# Side-chain swaps in a minibinder against a Microbacterium DUF2795 protein

A surface that mixes greasy side chains with charged ones poses a double problem: a binder must bury the former without stranding the latter. The site on this DUF2795 domain-containing protein from Microbacterium was such a surface, with aliphatic and aromatic residues lying among arginines. All structures and effects described here were computed, by comparing predicted interfaces, and none was measured.

Target sequence: MANDPVTRIELYYAIENAFTSPPTDAAALIAAAREHHARPEIIDVLGNLPEGEQFRRLRDVWEHFPDMPTGAVDTLKPTAEGQN

Starting binder, 65 residues: PSAEDVLDIVSNAPSDREKEAAIRQLGVSERMADLVARMGSRSKDPNQRRLARFLRRRKRRLAAA

Predicted complex (target, then binder):
Amino acid sequence: MANDPVTRIELYYAIENAFTSPPTDAAALIAAAREHHARPEIIDVLGNLPEGEQFRRLRDVWEHFPDMPTGAVDTLKPTAEGQN
Amino acid sequence: PSAEDVLDIVSNAPSDREKEAAIRQLGVSERMADLVARMGSRSKDPNQRRLARFLRRRKRRLAAA
Repeated sequence: MANDPVTRIELYYAIENAFTSPPTDAAALIAAAREHHARPEIIDVLGNLPEGEQFRRLRDVWEHFPDMPTGAVDTLKPTAEGQN
Repeated sequence: PSAEDVLDIVSNAPSDREKEAAIRQLGVSERMADLVARMGSRSKDPNQRRLARFLRRRKRRLAAA
């Protein structure tokens, strides 16, 4: 299903490398996500960020997505390599 | 993830169930959970203090198992 919701944890793993040299911006977040091979839904979410805004920490990004769920409802079921 | 990342991510989960799920998805070790609990208990952010209390309860539950 192409519309699985993006979660804060999934987004974090996709963009964490952009924050090694803060501040960062939407273009750098998208570049980090592409380098992580993030699914298109993550690229689409990041595309909603204002192009000129600078982000000093992850919390600054999440302020644009106040309804984003923290993680998948099945996270108690491990996401082991065998499932992907 | 660093302790600060864990604080920022997990403290936003609205329930104990969602906090537990996030901890498992992030692969937070017992040692990291202890560090996050100590940091959160000193935080000015009420959500981070709430996470610290949850982590201390969680530690007690796991020790009783």

Initially, binder P1, D5, I9, Q25 and L26 gathered around target I9, Y12, Y13, L58 and W62. Binder A13 met target T70, and binder D45 paired with target R59. Each step applied swaps to the incumbent, the best design so far. Swaps always name binder residues.

## N12Y

With N12Y, the complex was predicted to form more readily. In helix 1, asparagine had only grazed target R8, W62 and T70, whereas tyrosine rested against R8 and W62, probably because its ring offered them a broad face. Binder D8 also gained contacts with target R57, L58 and W62. This variant became the incumbent.

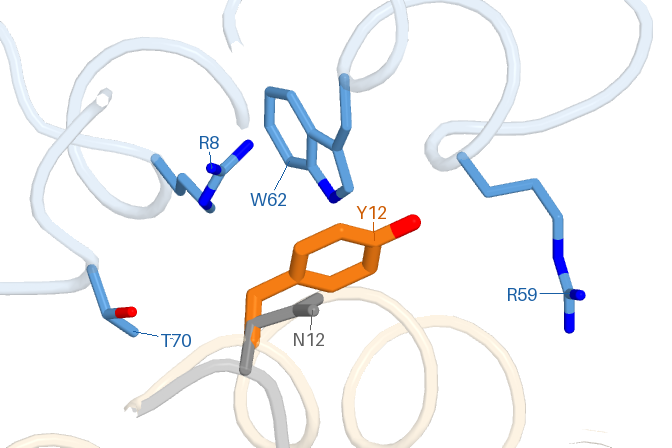
N12Y near target R8, R59, W62 and T70, with the old side chain gray, the new one orange and target residues blue. Only one of the repeated predictions is pictured each time, with dashes for its possible hydrogen bonds; the discussion ignores those that don't recur across predictions.

## R17K

R17K did little to move predicted binding. The helix 2 arginine had lain against target K77, a like charge, while lysine found no lasting partner. Lost contact and relieved repulsion may have cancelled, and the incumbent stood.

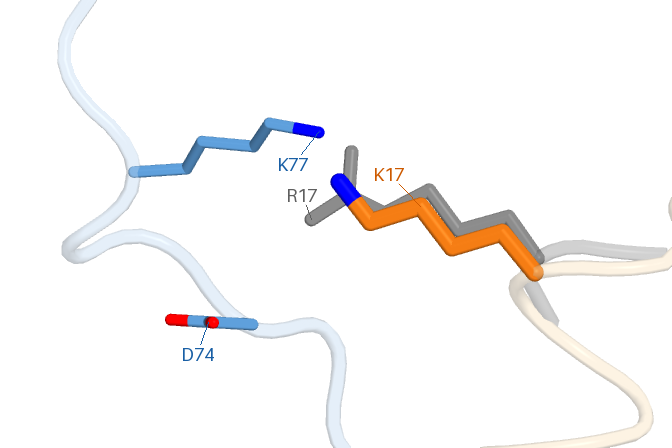
R17K with target D74 and K77.

## I9A

For I9A, modelled binding worsened sharply. The helix 1 isoleucine had nestled against target I9, Y12 and L58, and with alanine the binder could not be placed reliably. A methyl group was presumably too small to fill that hydrophobic space.

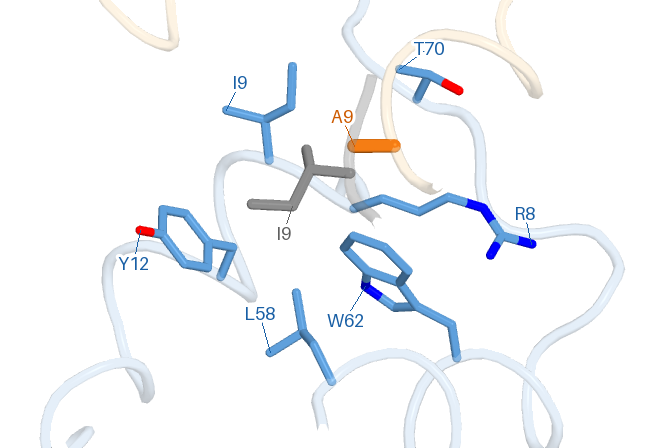
I9A with target I9, Y12, L58 and W62.

## A13S/R17L/Q25I

The outcome of A13S/R17L/Q25I was a large loss of predicted binding. Binder A13, in a loop, had touched target T70 and hydrogen-bonded to it through the backbone, but serine only brushed it. L17 met target L76 instead of K77. I25 lay against target I9 and A72 but could not keep glutamine's hydrogen bond to the A72 backbone. The lost bonds may have mattered, though no swap was isolated.

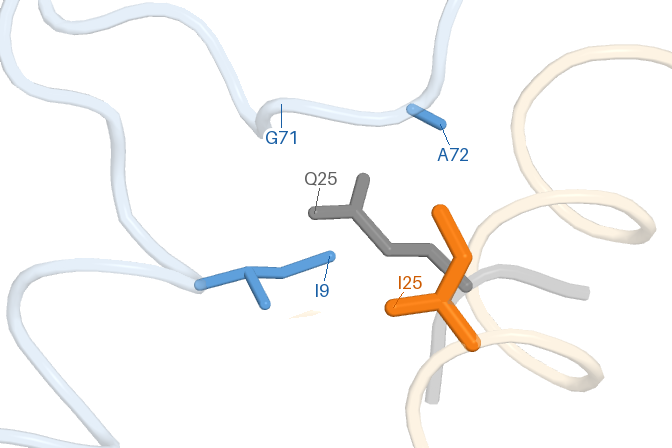
Q25I with target I9, G71 and A72.

## I9W

The I9W variant seemed, in the model, to bind far less strongly than the incumbent. No dependable arrangement replaced isoleucine's fit against target I9, Y12 and L58. Since alanine had also failed, the space appeared to demand a particular size and shape as well as hydrophobicity.

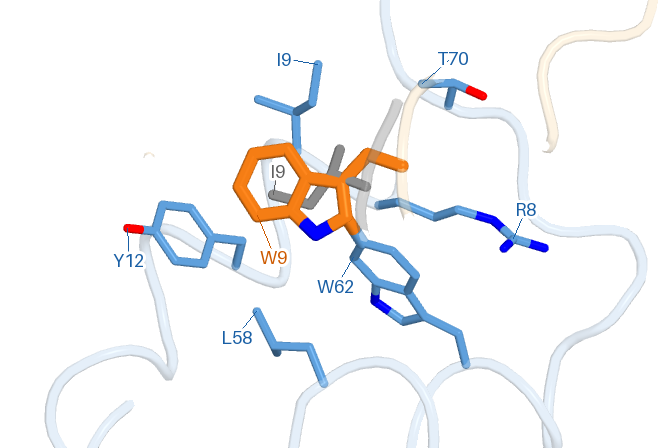
I9W with target I9, Y12, L58 and W62.

## L26K

With L26K, the complex was expected to form much less readily. Leucine in helix 2 had covered target I9 and Y13, and lysine left the binding mode unresolved. Burying a charge against these side chains was probably costly.

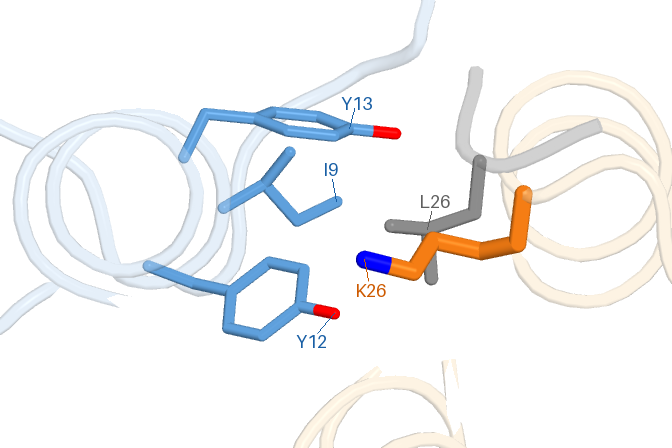
L26K with target I9, Y12 and Y13.

## D5A/L26Y/D45W

D5A/L26Y/D45W severely impaired predicted binding, and no credible complex emerged. The swaps removed binder D5's hydrogen bond to target Y12 and D45's salt bridge to target R59, and set a bulkier ring where leucine had met target I9 and Y13. Any of these could have been responsible.

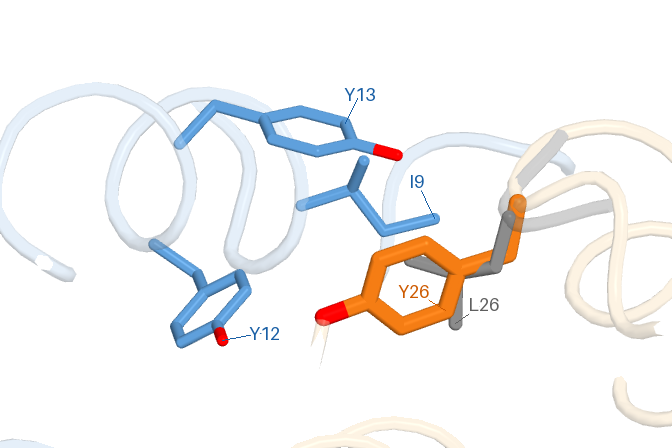
L26Y with target I9, Y12 and Y13.

## D8F/I9E/L26F

For D8F/I9E/L26F, computed binding fell steeply, again without a trustworthy placement. Binder D8 had formed salt bridges with target R57 and R59, which phenylalanine could not do. Glutamate brought charge to isoleucine's hydrophobic seat, and F26 enlarged the side chain facing target I9 and Y13. Their separate costs remained unknown.

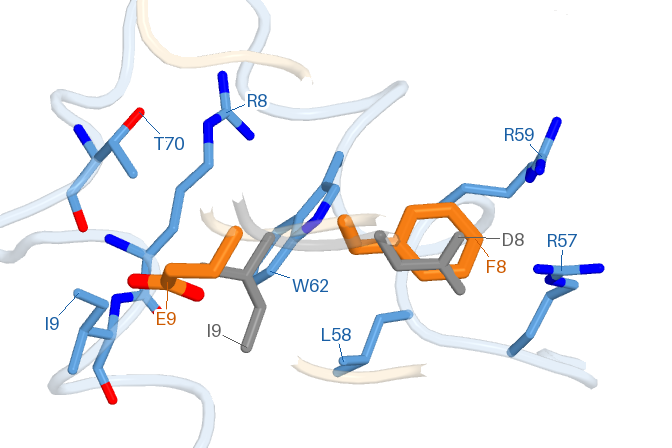
D8F and I9E, laid onto the earlier design's pose, with target I9, R57, L58, R59 and W62.

## A22G

The outcome of A22G was a loss of predicted binding. Alanine in helix 2 had lightly touched target I9 and T70. Glycine kept only the former contact, and binder I9 lost its hold on target I9. The methyl group may have supported neighbouring packing, or steadied the helix.

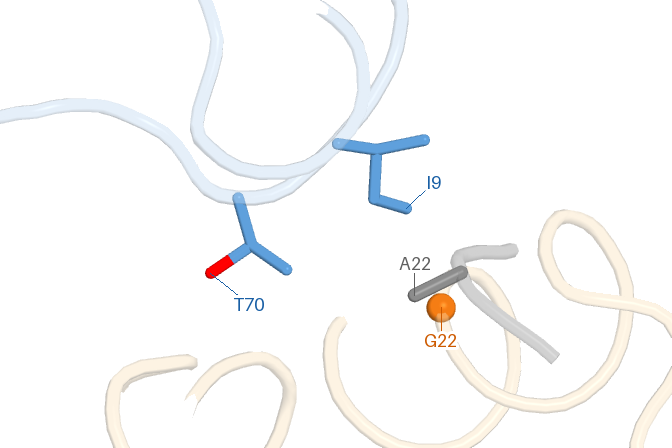
A22G with target I9 and T70.

## I9N

The I9N variant appeared to bind far more weakly than the incumbent in the prediction. The binder settled differently, with asparagine still touching target I9 but no longer Y12 or L58. Although close to isoleucine in size, its polar amide probably suited this greasy patch poorly.

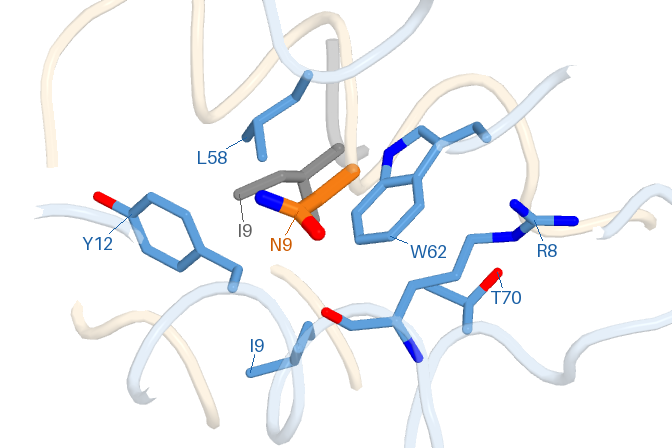
I9N with target I9, Y12, L58 and W62.

## A22I

Given A22I, the complex was predicted to form far less readily. Where alanine had skimmed target I9 and T70, isoleucine yielded no reliable model. Together with the glycine result, this suggested a narrow gap that accommodated a methyl group but not a branched side chain.

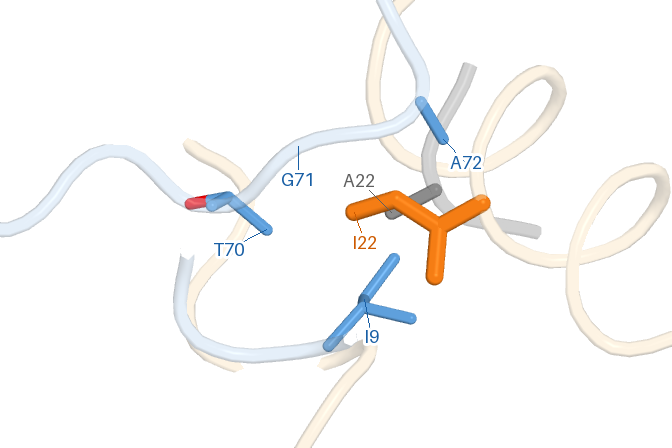
A22I with target I9, T70, G71 and A72.

## S2N/D5S/L26K

S2N/D5S/L26K greatly weakened modelled binding and left the binder's position uncertain. Binder S2 had only skirted target Y12, D5 had hydrogen-bonded to it, and L26 had covered target I9 and Y13. L26K alone had been enough for such a loss, so little could be inferred about its companions.

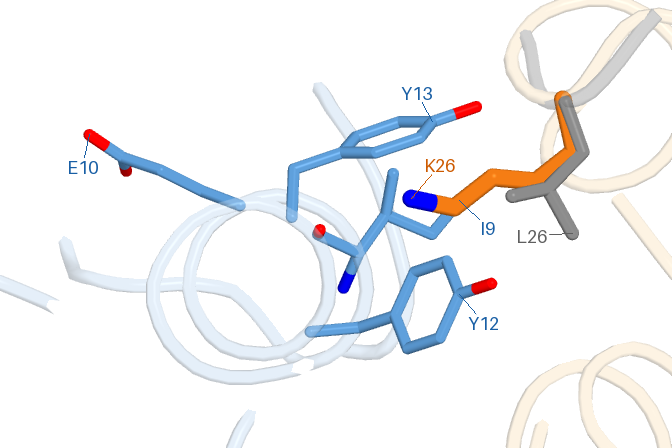
L26K, laid onto the earlier design's pose, with target I9, Y12 and Y13.

## Y12H

For Y12H, predicted binding improved. Histidine gave up tyrosine's contact with target W62 but stayed against R8 and hydrogen-bonded to it. The binder repositioned, and its E4 formed salt bridges with target R57 and R59, while D5 left target Y12 and D8 lost R57. The gain may have reflected this whole rearrangement, and the variant became the incumbent.

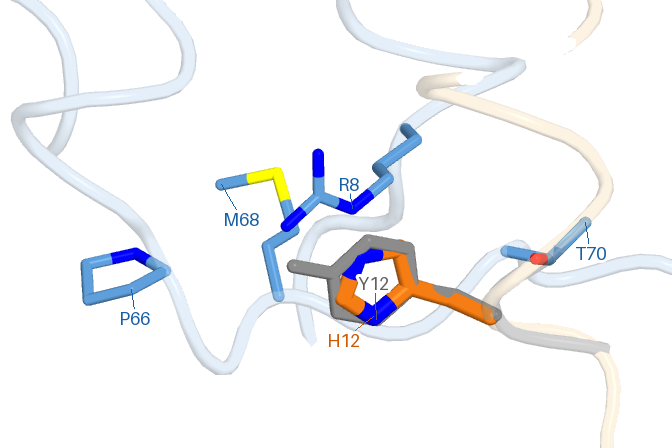
Y12H, with the old binder laid onto the new pose, near target R8, P66, M68 and T70.

## R17K with H12 present

The outcome of R17K was now a loss of predicted binding. In the new arrangement, arginine had formed a salt bridge with target D74, which lysine did not sustain. Binder D5 and I9 regained target Y12 and L58 respectively, while E4 and D8 shed contacts. The swap probably cost more here because arginine had acquired a complementary partner.

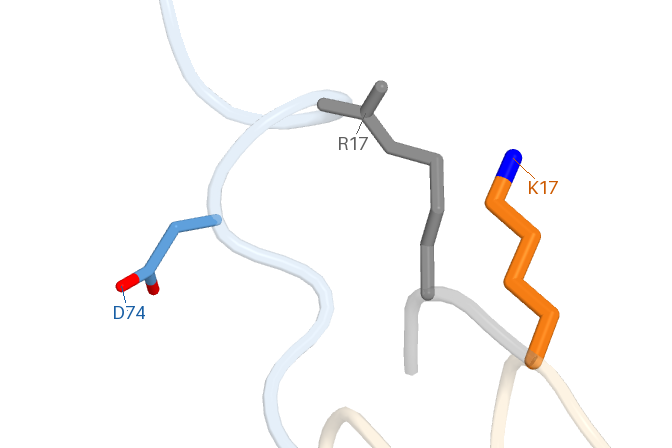
R17K with target D74.

## D5Q/R17K/G27R

The D5Q/R17K/G27R variant was modelled to bind about as strongly as the incumbent, which was retained. Glutamine touched target L58 as aspartate had, K17 again lacked the D74 bridge, and neither glycine nor arginine at loop position 27 engaged the target consistently. The other swaps apparently offset R17K, but the contacts did not clearly show how.

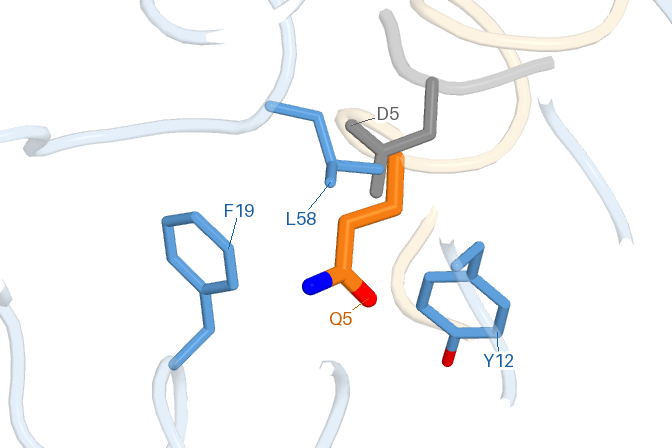
D5Q with target Y12, F19 and L58.

## D5Q/H12Y/R17K

With D5Q/H12Y/R17K, the complex was expected to form more readily. Binder Q5 kept target L58 and added packing and a hydrogen bond with target Y12. Binder Y12 traded histidine's hydrogen bond to target R8 for contact with W62 and a backbone hydrogen bond to T70, still resting against R8. K17 lost target D74 and just reached V73. Binder I9 recovered target I9 and L58, although E4 lost R59.

Because tyrosine had earlier trailed histidine, the gain probably depended on the combination. All three swaps passed into the incumbent.

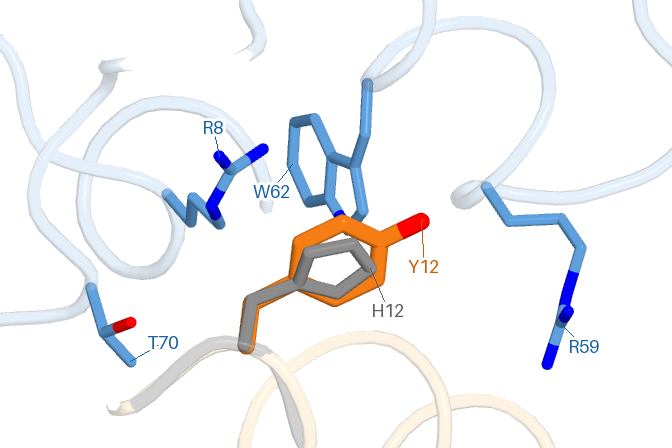
H12Y, with the old binder laid onto the new pose, near target R8, R59, W62 and T70.

## D8V

D8V drastically impaired predicted binding, leaving no convincing complex. The helix 1 aspartate had engaged both the charge and the backbone of target R59, while its own backbone bonded to target W62. Valine could supply neither side-chain interaction, which probably explained the loss.

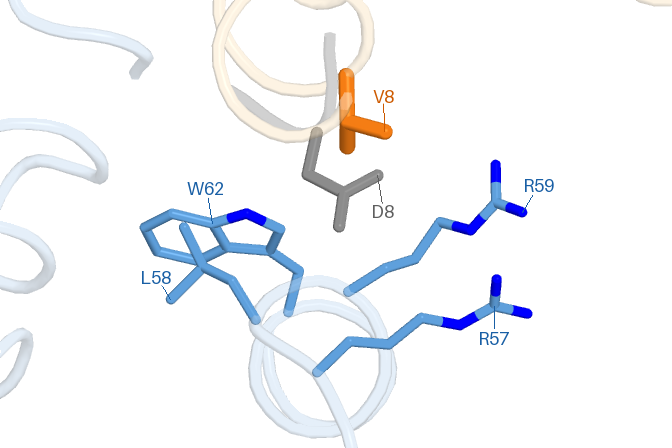
D8V with target R57, L58, R59 and W62.

## The resulting design and the target's preferences

The best design came from D5Q/H12Y/R17K and differed from the start by D5Q/N12Y/R17K. Its interface was modelled with confidence, and its predicted binding was far better than the starting binder's.

Final sequence: PSAEQVLDIVSYAPSDKEKEAAIRQLGVSERMADLVARMGSRSKDPNQRRLARFLRRRKRRLAAA

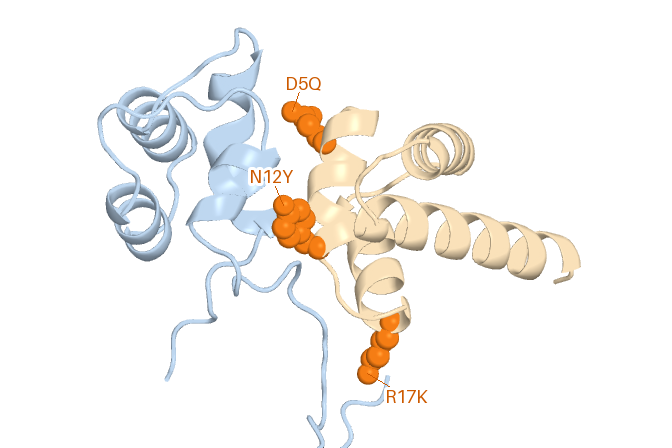
The final complex, with the target pale blue, the binder pale orange and side chains that differ from the start as orange spheres.

The predictions favored a closely fitted aliphatic centre: binder I9 against target I9, Y12 and L58, L26 against target I9 and Y13, and a small A22 alongside. Around it they favored an acid at binder position 8 for target R59, and a ring at position 12 beside target R8, with tyrosine or histidine preferred according to context. The best design also used binder E4 and D45 to pair with target R57 and R59, and Q5, A13 and Q25 to hydrogen-bond with target Y12, T70 and A72, though their individual contributions were not isolated.

The changes to avoid, by these predictions, were shrinking, enlarging or adding polarity to binder I9, placing lysine at 26, removing or bulking up the methyl group at 22, and exchanging D8 for a hydrophobic side chain.